Changes to a nanobody against a bacterial mitomycin resistance protein

Target, mitomycin resistance protein: MNPTKVCRTRLYTLTDLPNIGEAMAEDLRLLGYETPQDITGSDPVIMYEMLCAVTGVRQDLCVIDVFWSVTDFLAGQPAQPWWNYTGQRKAYLNEMAKLR

Starting nanobody: EVQLVESGGGLVQPGGSLTLSCAASGFDFTLSIMAWYRQAPGKKRELVAGVSITGRTTYMDSVKGRFTISRDNAKNSVYLQMNSLRAEDTAVYYCAAAEIVNPDEIKFYWGQGTLVTVSS

A model of the two together, with the target as the first chain:
Amino acid sequence: MNPTKVCRTRLYTLTDLPNIGEAMAEDLRLLGYETPQDITGSDPVIMYEMLCAVTGVRQDLCVIDVFWSVTDFLAGQPAQPWWNYTGQRKAYLNEMAKLR
Amino acid sequence: EVQLVESGGGLVQPGGSLTLSCAASGFDFTLSIMAWYRQAPGKKRELVAGVSITGRTTYMDSVKGRFTISRDNAKNSVYLQMNSLRAEDTAVYYCAAAEIVNPDEIKFYWGQGTLVTVSS
């Protein structure tokens, strides 16, 4: 759903989540998520790894940004476009690489 | 050479416990997300549990409260403590790693698997 249209009190299906269309909702069902509440507390990078493994296809890294927008929203943050998370994702991965 | 070597699988009765271990080498373990996957006969491989670089964990719903993933960075090892085992937990269990090479590149590695059989 377009993040500007998301209603926190009307989260019944996966497509009610920010940035989640039907194709992404089917990917979430492959991961074992049936309702929005099932995603609460999940790690967006681990969700990305799961999706790549289950599908056998290396997904675009922007899928992490979509998952991060969802997990942040369920944790109480505002619904935002997924591209607002790209910088945050890159910074997170860069900081992890520095721990070498 | 990258290696993920699982151990600890076996035959166990329902309600029993097993601990799986995975020893890792040939990549940067401390910069890797570690996970346990499983594959039962005739089913797709599914994520059982994962642990992030910072120690955050995720579990599939059916194992929450029964399974615990942990990592030991000093030993380059990841563990899966499996309690209250059920027949539906019967599967080959795989250790997996997602090494973060740089912000735009993640490499995936798989172990060969260890069989867990839960049978009455």

The site is mostly helical. It takes in the target's Ser42 to Ala53 stretch, its Tyr33, Arg58 and Leu61, and its C-terminal end from Lys90 to Arg100. Numbering is sequential along each chain and follows no antibody scheme; CDR1, CDR2 and CDR3 are the nanobody's binding loops.

All structures and binding changes here are computed predictions, and none has been measured. Each candidate is built on and compared with the reference, the best design so far, which at first is the starting nanobody.

Candidate 1. I106M puts a flexible, unbranched side chain into CDR3. The reference has no reliable placement on the target, so Ile106 has no contacts to assign. The variant's predicted grip on the target loosens. It cannot be placed either, which leaves the loss unexplained, and Ile106 stays.

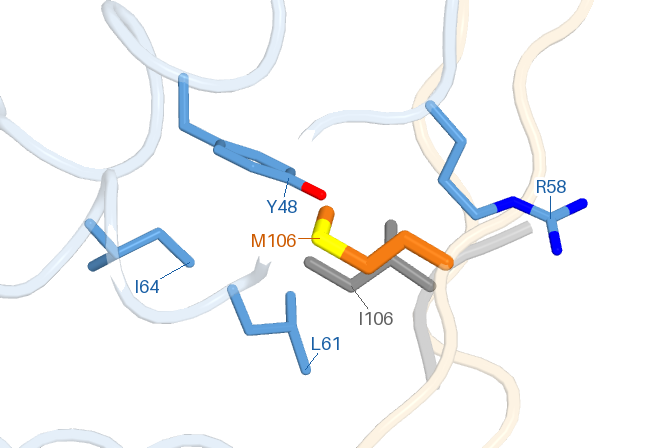
I106M near target Tyr48, Arg58, Leu61 and Ile64, with the old side chain gray, the new one orange and target residues blue. Throughout, dashed lines are the polar contacts of just the one model drawn; the description keeps to bonds found in a majority of the models.

Candidate 2. A35H in CDR1 and A98N in CDR3 replace alanines with larger polar residues, while D104E lengthens a CDR3 acid. None of the old residues has a known partner. Checked in silico, this looks like a downgrade. The binding geometry stays uncertain, and no single change can be blamed.

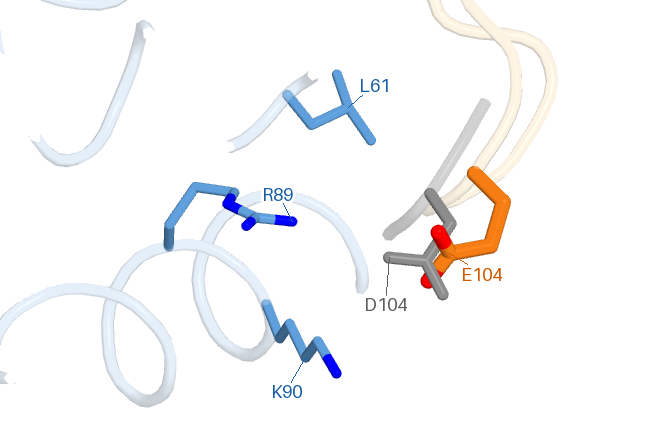
D104E with target Leu61, Arg89 and Lys90.

Candidate 3. T58Q exchanges a CDR2 threonine, whose contacts are likewise unknown, for a longer amide. The variant is predicted to bind about as well as the reference. It still has no settled position on the target, and the change is set aside.

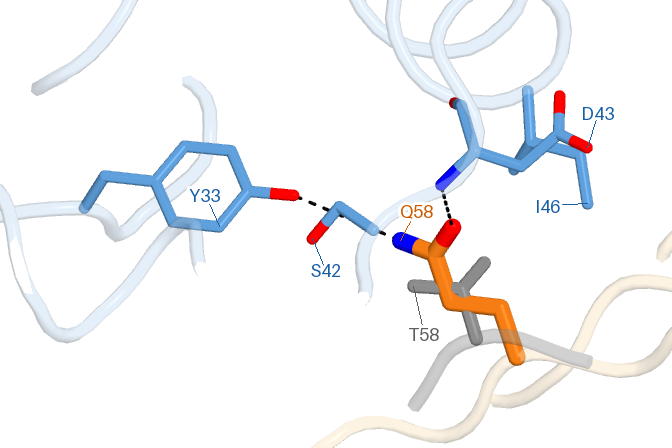
T58Q with target Tyr33, Ser42, Asp43 and Ile46.

Candidate 4. L31V in CDR1 comes with I53P and T58Q in CDR2, all at positions with no assigned contacts. The modelled grip tightens, and this becomes the reference. A defined interface now appears: Val31 lies against target Met96, Ala97, Leu99 and Arg100, and Pro53 also meets that methionine. Gln58 hydrogen-bonds to the target's Tyr33 and Asp43 backbone and rests on its Ser42 and Ile46. Compact residues may fit the C-terminal helix better, and proline may stiffen CDR2. Since T58Q alone makes little difference, the gain seems to need at least one of the other two changes.

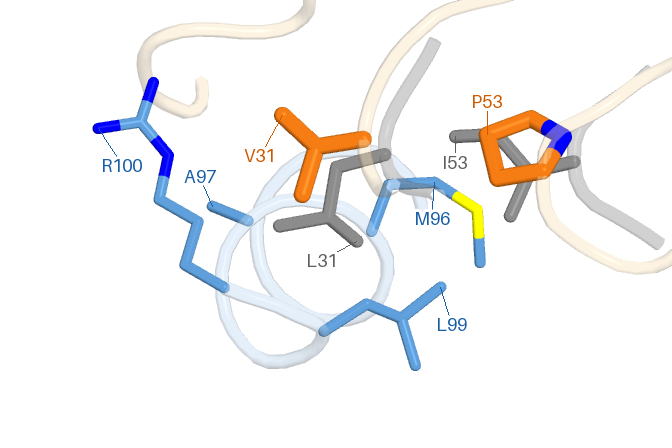
L31V and I53P with target Met96, Ala97, Leu99 and Arg100.

Candidate 5. V51M in CDR2 joins A98K and E99Q in CDR3. Val51 only grazes target Ile46, as Glu99 does target Arg100, while Ala98 sits against target Glu49 and hydrogen-bonds to it through the backbone. The variant is predicted to be a much weaker binder than the reference. It loses its defined placement. Lysine may be too large for the alanine's space despite the nearby acid, but its effect is not isolated.

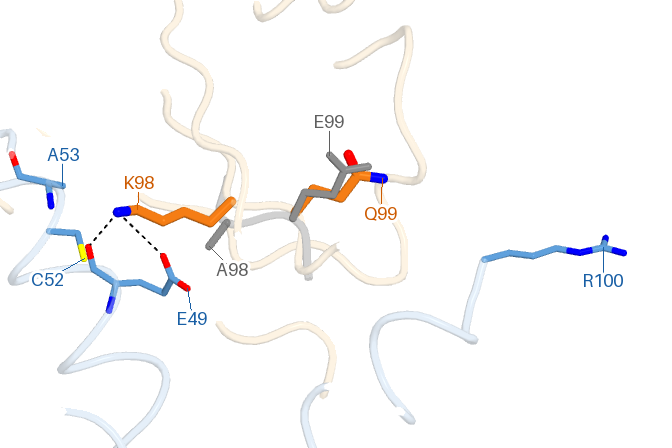
A98K and E99Q with target Glu49, Cys52, Ala53 and Arg100.

Candidate 6. V31Y, A98H and I100F introduce three rings. Val31 covers the target's C-terminal residues, Ala98 meets its Glu49, and Ile100 touches its Leu93 and Met96 while making a backbone hydrogen bond to its Arg100. The in silico check shows a large downgrade. No dependable complex emerges. Crowding is plausible, though any of the three could be responsible.

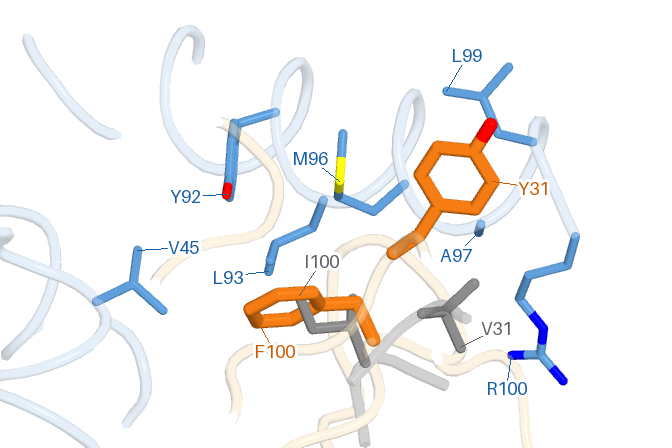
I100F and V31Y with target Val45, Tyr92, Leu93, Met96, Ala97, Leu99 and Arg100.

Candidate 7. T54D puts an acid in CDR2, where Thr54 leans on target Met96. The predicted grip tightens greatly, and the change is carried forward. Asp54 keeps that contact and hydrogen-bonds to target Tyr92, which binder Arg56 now also touches and hydrogen-bonds. The carboxylate probably helps organize CDR2 around the tyrosine's hydroxyl. This apparently outweighs two losses: binder Ile33 leaves target Ile46, and binder Ile100 gives up its backbone bond to target Arg100.

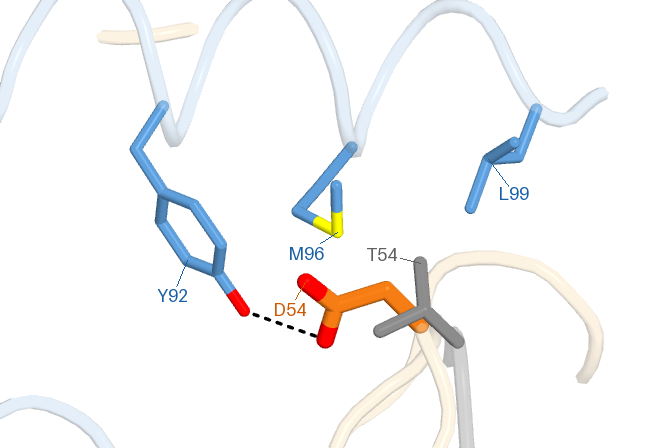
T54D with target Tyr92, Met96 and Leu99.

Candidate 8. E105Y replaces a CDR3 glutamate that just brushes target Arg58 and Leu61. Checked computationally, it looks like an upgrade and becomes the reference. Tyr105 settles against target Arg58. A broad ring likely offers the arginine more surface than the glutamate does, which forms no salt bridge despite its opposite charge.

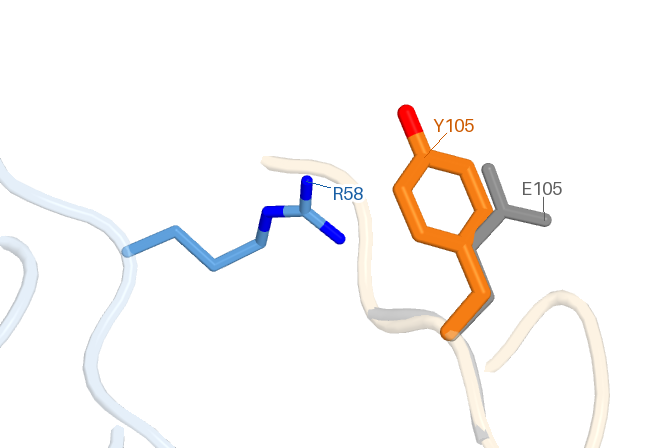
E105Y with target Arg58.

Candidate 9. V51S, R56L and F108K span CDR2 and CDR3. Val51 is at the edge of target Ile46, Arg56 forms a salt bridge with target Asp43 and a hydrogen bond with target Tyr92, and Phe108 covers target Glu49 and Cys52. The variant is expected to bind far more weakly than the reference. Its position becomes uncertain. Leucine cannot make arginine's polar bonds and lysine lacks a flat ring, so either could contribute, as could the serine.

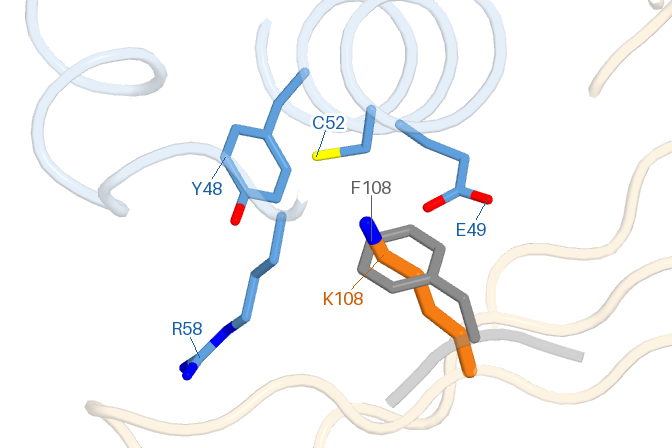
F108K with target Tyr48, Glu49, Cys52 and Arg58.

Candidate 10. V101K alters a CDR3 valine whose backbone hydrogen-bonds to target Arg100. The computed grip loosens sharply. Lys101 loses that bond and only skims target Ala97, while binder Thr30, Asp54 and Pro103 lose packing against target Leu99, Tyr92 and Leu93, respectively. Valine, branched close to the backbone, may hold the loop in shape, and repulsion between lysine and arginine could add to the cost.

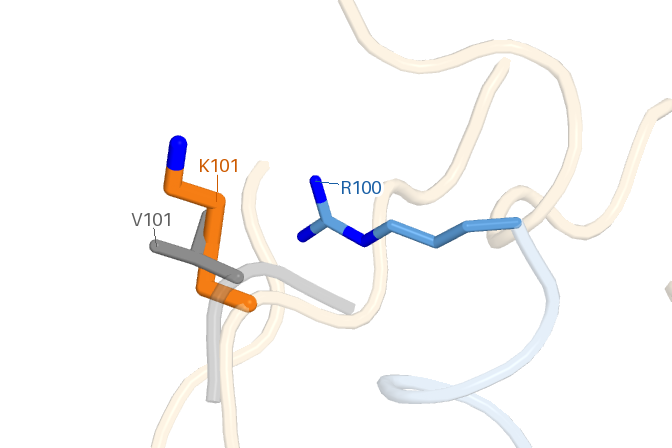
V101K with target Arg100.

Candidate 11. T30K, V31E and T57D add three charges. Thr30 touches target Leu99, Val31 sits in the adjoining patch around target Met96, and Thr57 scarcely reaches target Ile46. In silico, this is a severe downgrade. The binder no longer docks reliably. A carboxylate on the largely nonpolar patch is a reasonable suspect, but V31E is not tested alone.

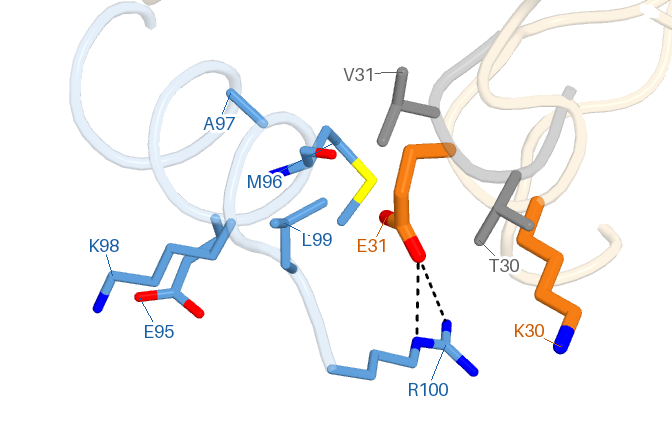
V31E and T30K with target residues Glu95 through Arg100.

Candidate 12. D54G removes the side chain that hydrogen-bonds to target Tyr92 and touches target Met96. The variant is modelled as a much weaker binder than the reference. Gly54 makes no lasting contact, and CDR1 shifts: its Thr30, Val31 and Ile33 lose target Leu99, Ala97 and Glu49, respectively, although Ile33 regains target Ile46. The aspartate appears to be an anchor, and glycine may also slacken the loop.

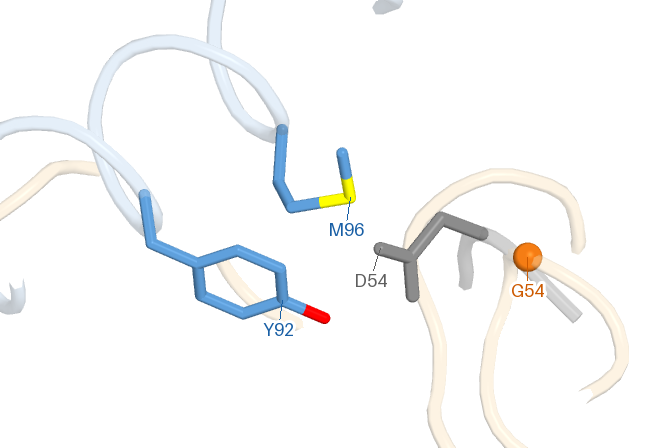
D54G with target Tyr92 and Met96.

Candidate 13. F108W enlarges the CDR3 ring lying on target Glu49 and Cys52. The predicted grip loosens greatly. Trp108 meets target Tyr48 and Arg58 instead. Binder Tyr37 and Thr30 lose packing against target Glu49 and Leu99, and Asp54 loses its hydrogen bond to target Tyr92. The bigger ring probably fits poorly and displaces the binder enough to disturb distant contacts.

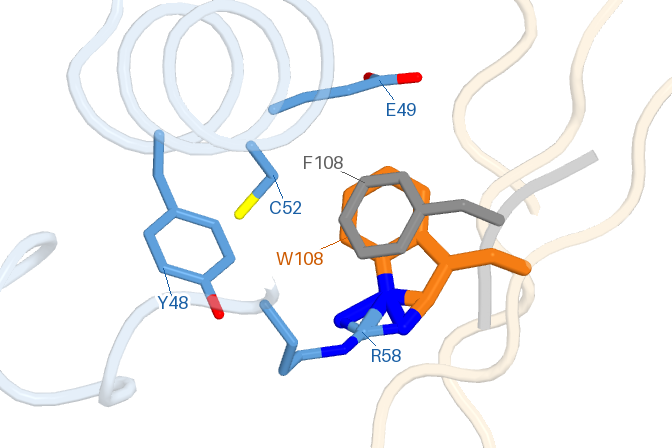
F108W with target Tyr48, Glu49, Cys52 and Arg58.

Candidate 14. D28E lengthens the CDR1 acid that forms a salt bridge with target Arg100. Checked in silico, it looks like a wash, so Asp28 stays. Glu28 touches the arginine without the bridge, and binder Thr30 leaves target Leu99, but the backbone of binder Ile106 gains a hydrogen bond to target Arg58. Either these effects offset each other or the lost contacts contribute little.

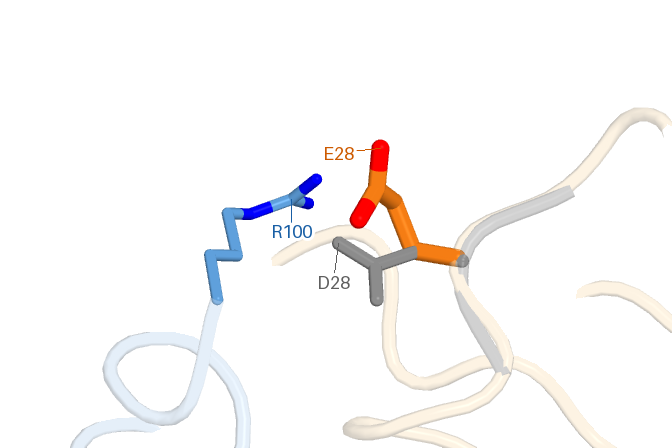
D28E with target Arg100.

Candidate 15. V101W places a bulky aromatic where the valine's backbone bonds to target Arg100. Predicted binding is far weaker than for the reference. Trp101 makes only glancing contact with target Ala97 and Arg100. Binder Pro103 picks up target Arg89 and Lys90, but framework Tyr37 loses both its hydrogen bond and its packing with target Glu49. As with lysine, the backbone bond disappears, which suggests that loop shape matters more here than charge.

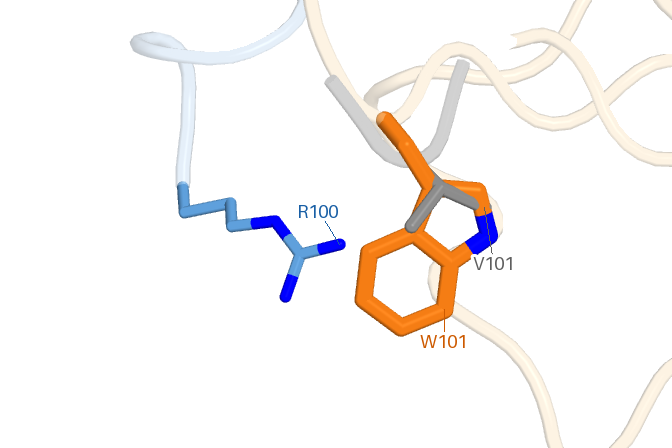
V101W with target Arg100.

Candidate 16. V31Y, now alone, replaces the valine nestled against target Met96, Ala97, Leu99 and Arg100. The modelled grip loosens markedly. Tyr31 touches target Met96, Ala97 and Lys98 and even hydrogen-bonds to Arg100. However, neither it nor binder Thr30 packs against target Leu99, and binder Ile33 loses target Glu49. The ring likely pushes CDR1 out of its close fit, at a cost that one new bond cannot repay.

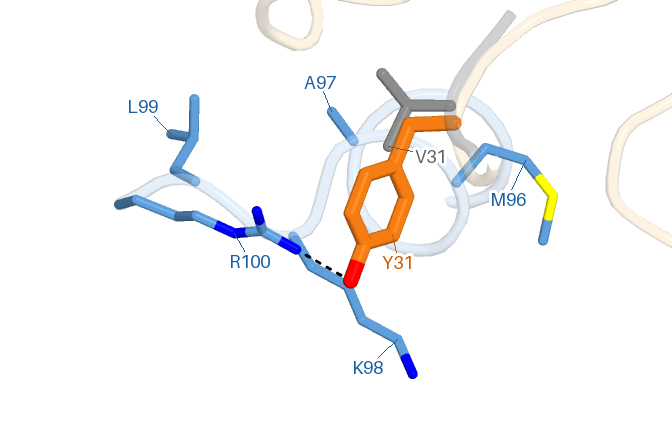
V31Y with target residues Met96 through Arg100.

Candidate 17. I106E puts a charge in CDR3 where isoleucine sits among target Tyr48, Leu61 and Leu93. The computational check indicates a major downgrade. The variant finds no consistent seat on the target. A carboxylate in this hydrophobic pocket would probably shed its water with little in return.

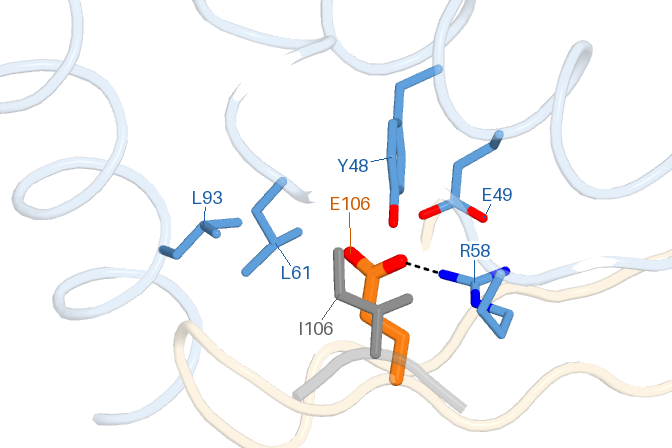
I106E with target Tyr48, Glu49, Arg58, Leu61 and Leu93.

Candidate 18. P53N swaps the CDR2 proline resting on target Met96 for a more flexible polar residue. The variant is computed to be a much weaker binder than the reference. Asn53 keeps that contact and hydrogen-bonds to target Tyr92, and binder Glu99 gains a salt bridge with target Arg100. Against this, binder Thr30 and Val31 lose target Leu99 and Ala97, and Tyr37 loses its hydrogen bond to target Glu49. Proline's rigidity may be what keeps the wider interface aligned.

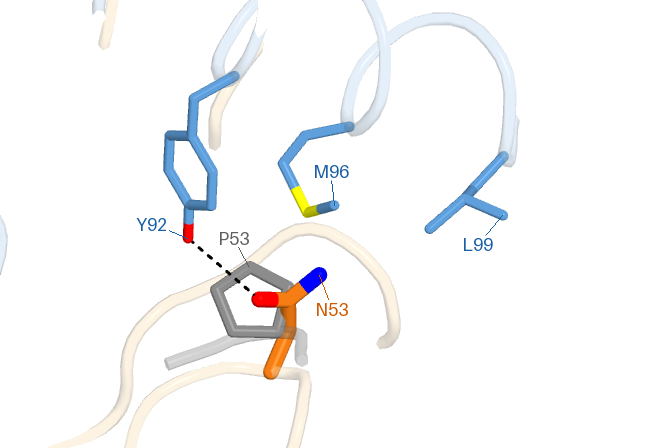
P53N with target Tyr92, Met96 and Leu99.

Candidate 19. S52T adds a methyl group to a CDR2 serine in marginal contact with target Ile46 and Tyr92. The predicted grip tightens, and the change is kept. Thr52 now packs against target Ile46, so the methyl probably fills a small nonpolar gap.

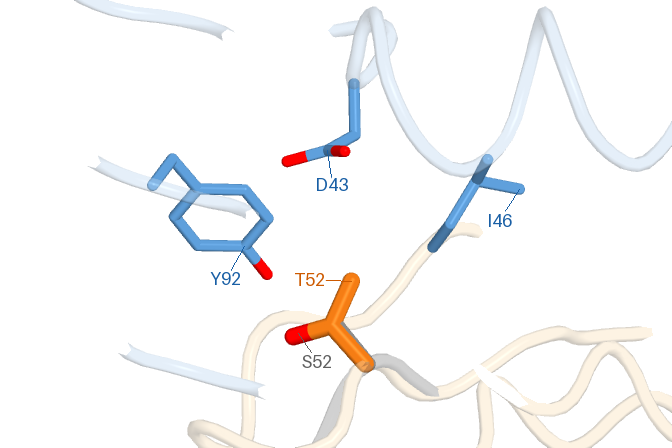
S52T with target Asp43, Ile46 and Tyr92.

Candidate 19 is the best design overall. It carries L31V, S52T, I53P, T54D, T58Q and E105Y, has a confidently modelled interface, and is predicted to bind far better than the starting nanobody.

Final sequence: EVQLVESGGGLVQPGGSLTLSCAASGFDFTVSIMAWYRQAPGKKRELVAGVTPDGRTQYMDSVKGRFTISRDNAKNSVYLQMNSLRAEDTAVYYCAAAEIVNPDYIKFYWGQGTLVTVSS

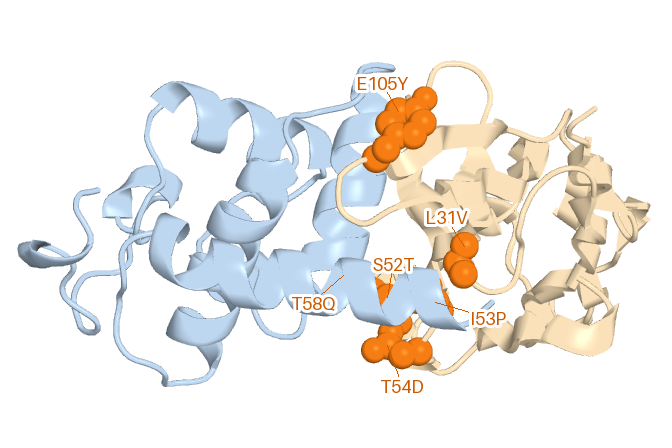
The whole final complex, with the target pale blue, the binder pale orange and the side chains that differ from the start as orange spheres.

The predictions favor a binder that meets the target's C-terminal helix with compact nonpolar side chains. Binder Val31, Pro53 and Ile100 surround target Met96, while Val101 presents its backbone to target Arg100. Beside them, CDR2 supplies polar anchors. Its Asp54 and Arg56 both hydrogen-bond to target Tyr92, Arg56 pairs with target Asp43, and Gln58 reaches target Tyr33. Of these anchors, Asp54 has the clearest support from single changes. At binder position 52, threonine is preferred to serine against target Ile46.

In CDR3, the predictions favor a branched hydrophobe at 106 for the target's Tyr48, Leu61 and Leu93 pocket, tyrosine at 105 against its Arg58, and phenylalanine at 108 over its Glu49 and Cys52. Framework Tyr37, Leu47 and Trp110 extend the interface across target Glu49, Met50 and Ala53, although no candidate changes them.

The changes to avoid are large rings at binder positions 31 and 101, a bigger ring at 108, lysine at 101, an acid at 106, and giving up Pro53 or Asp54. In these models, an added hydrogen bond or salt bridge does not make up for disturbing the close fit around it.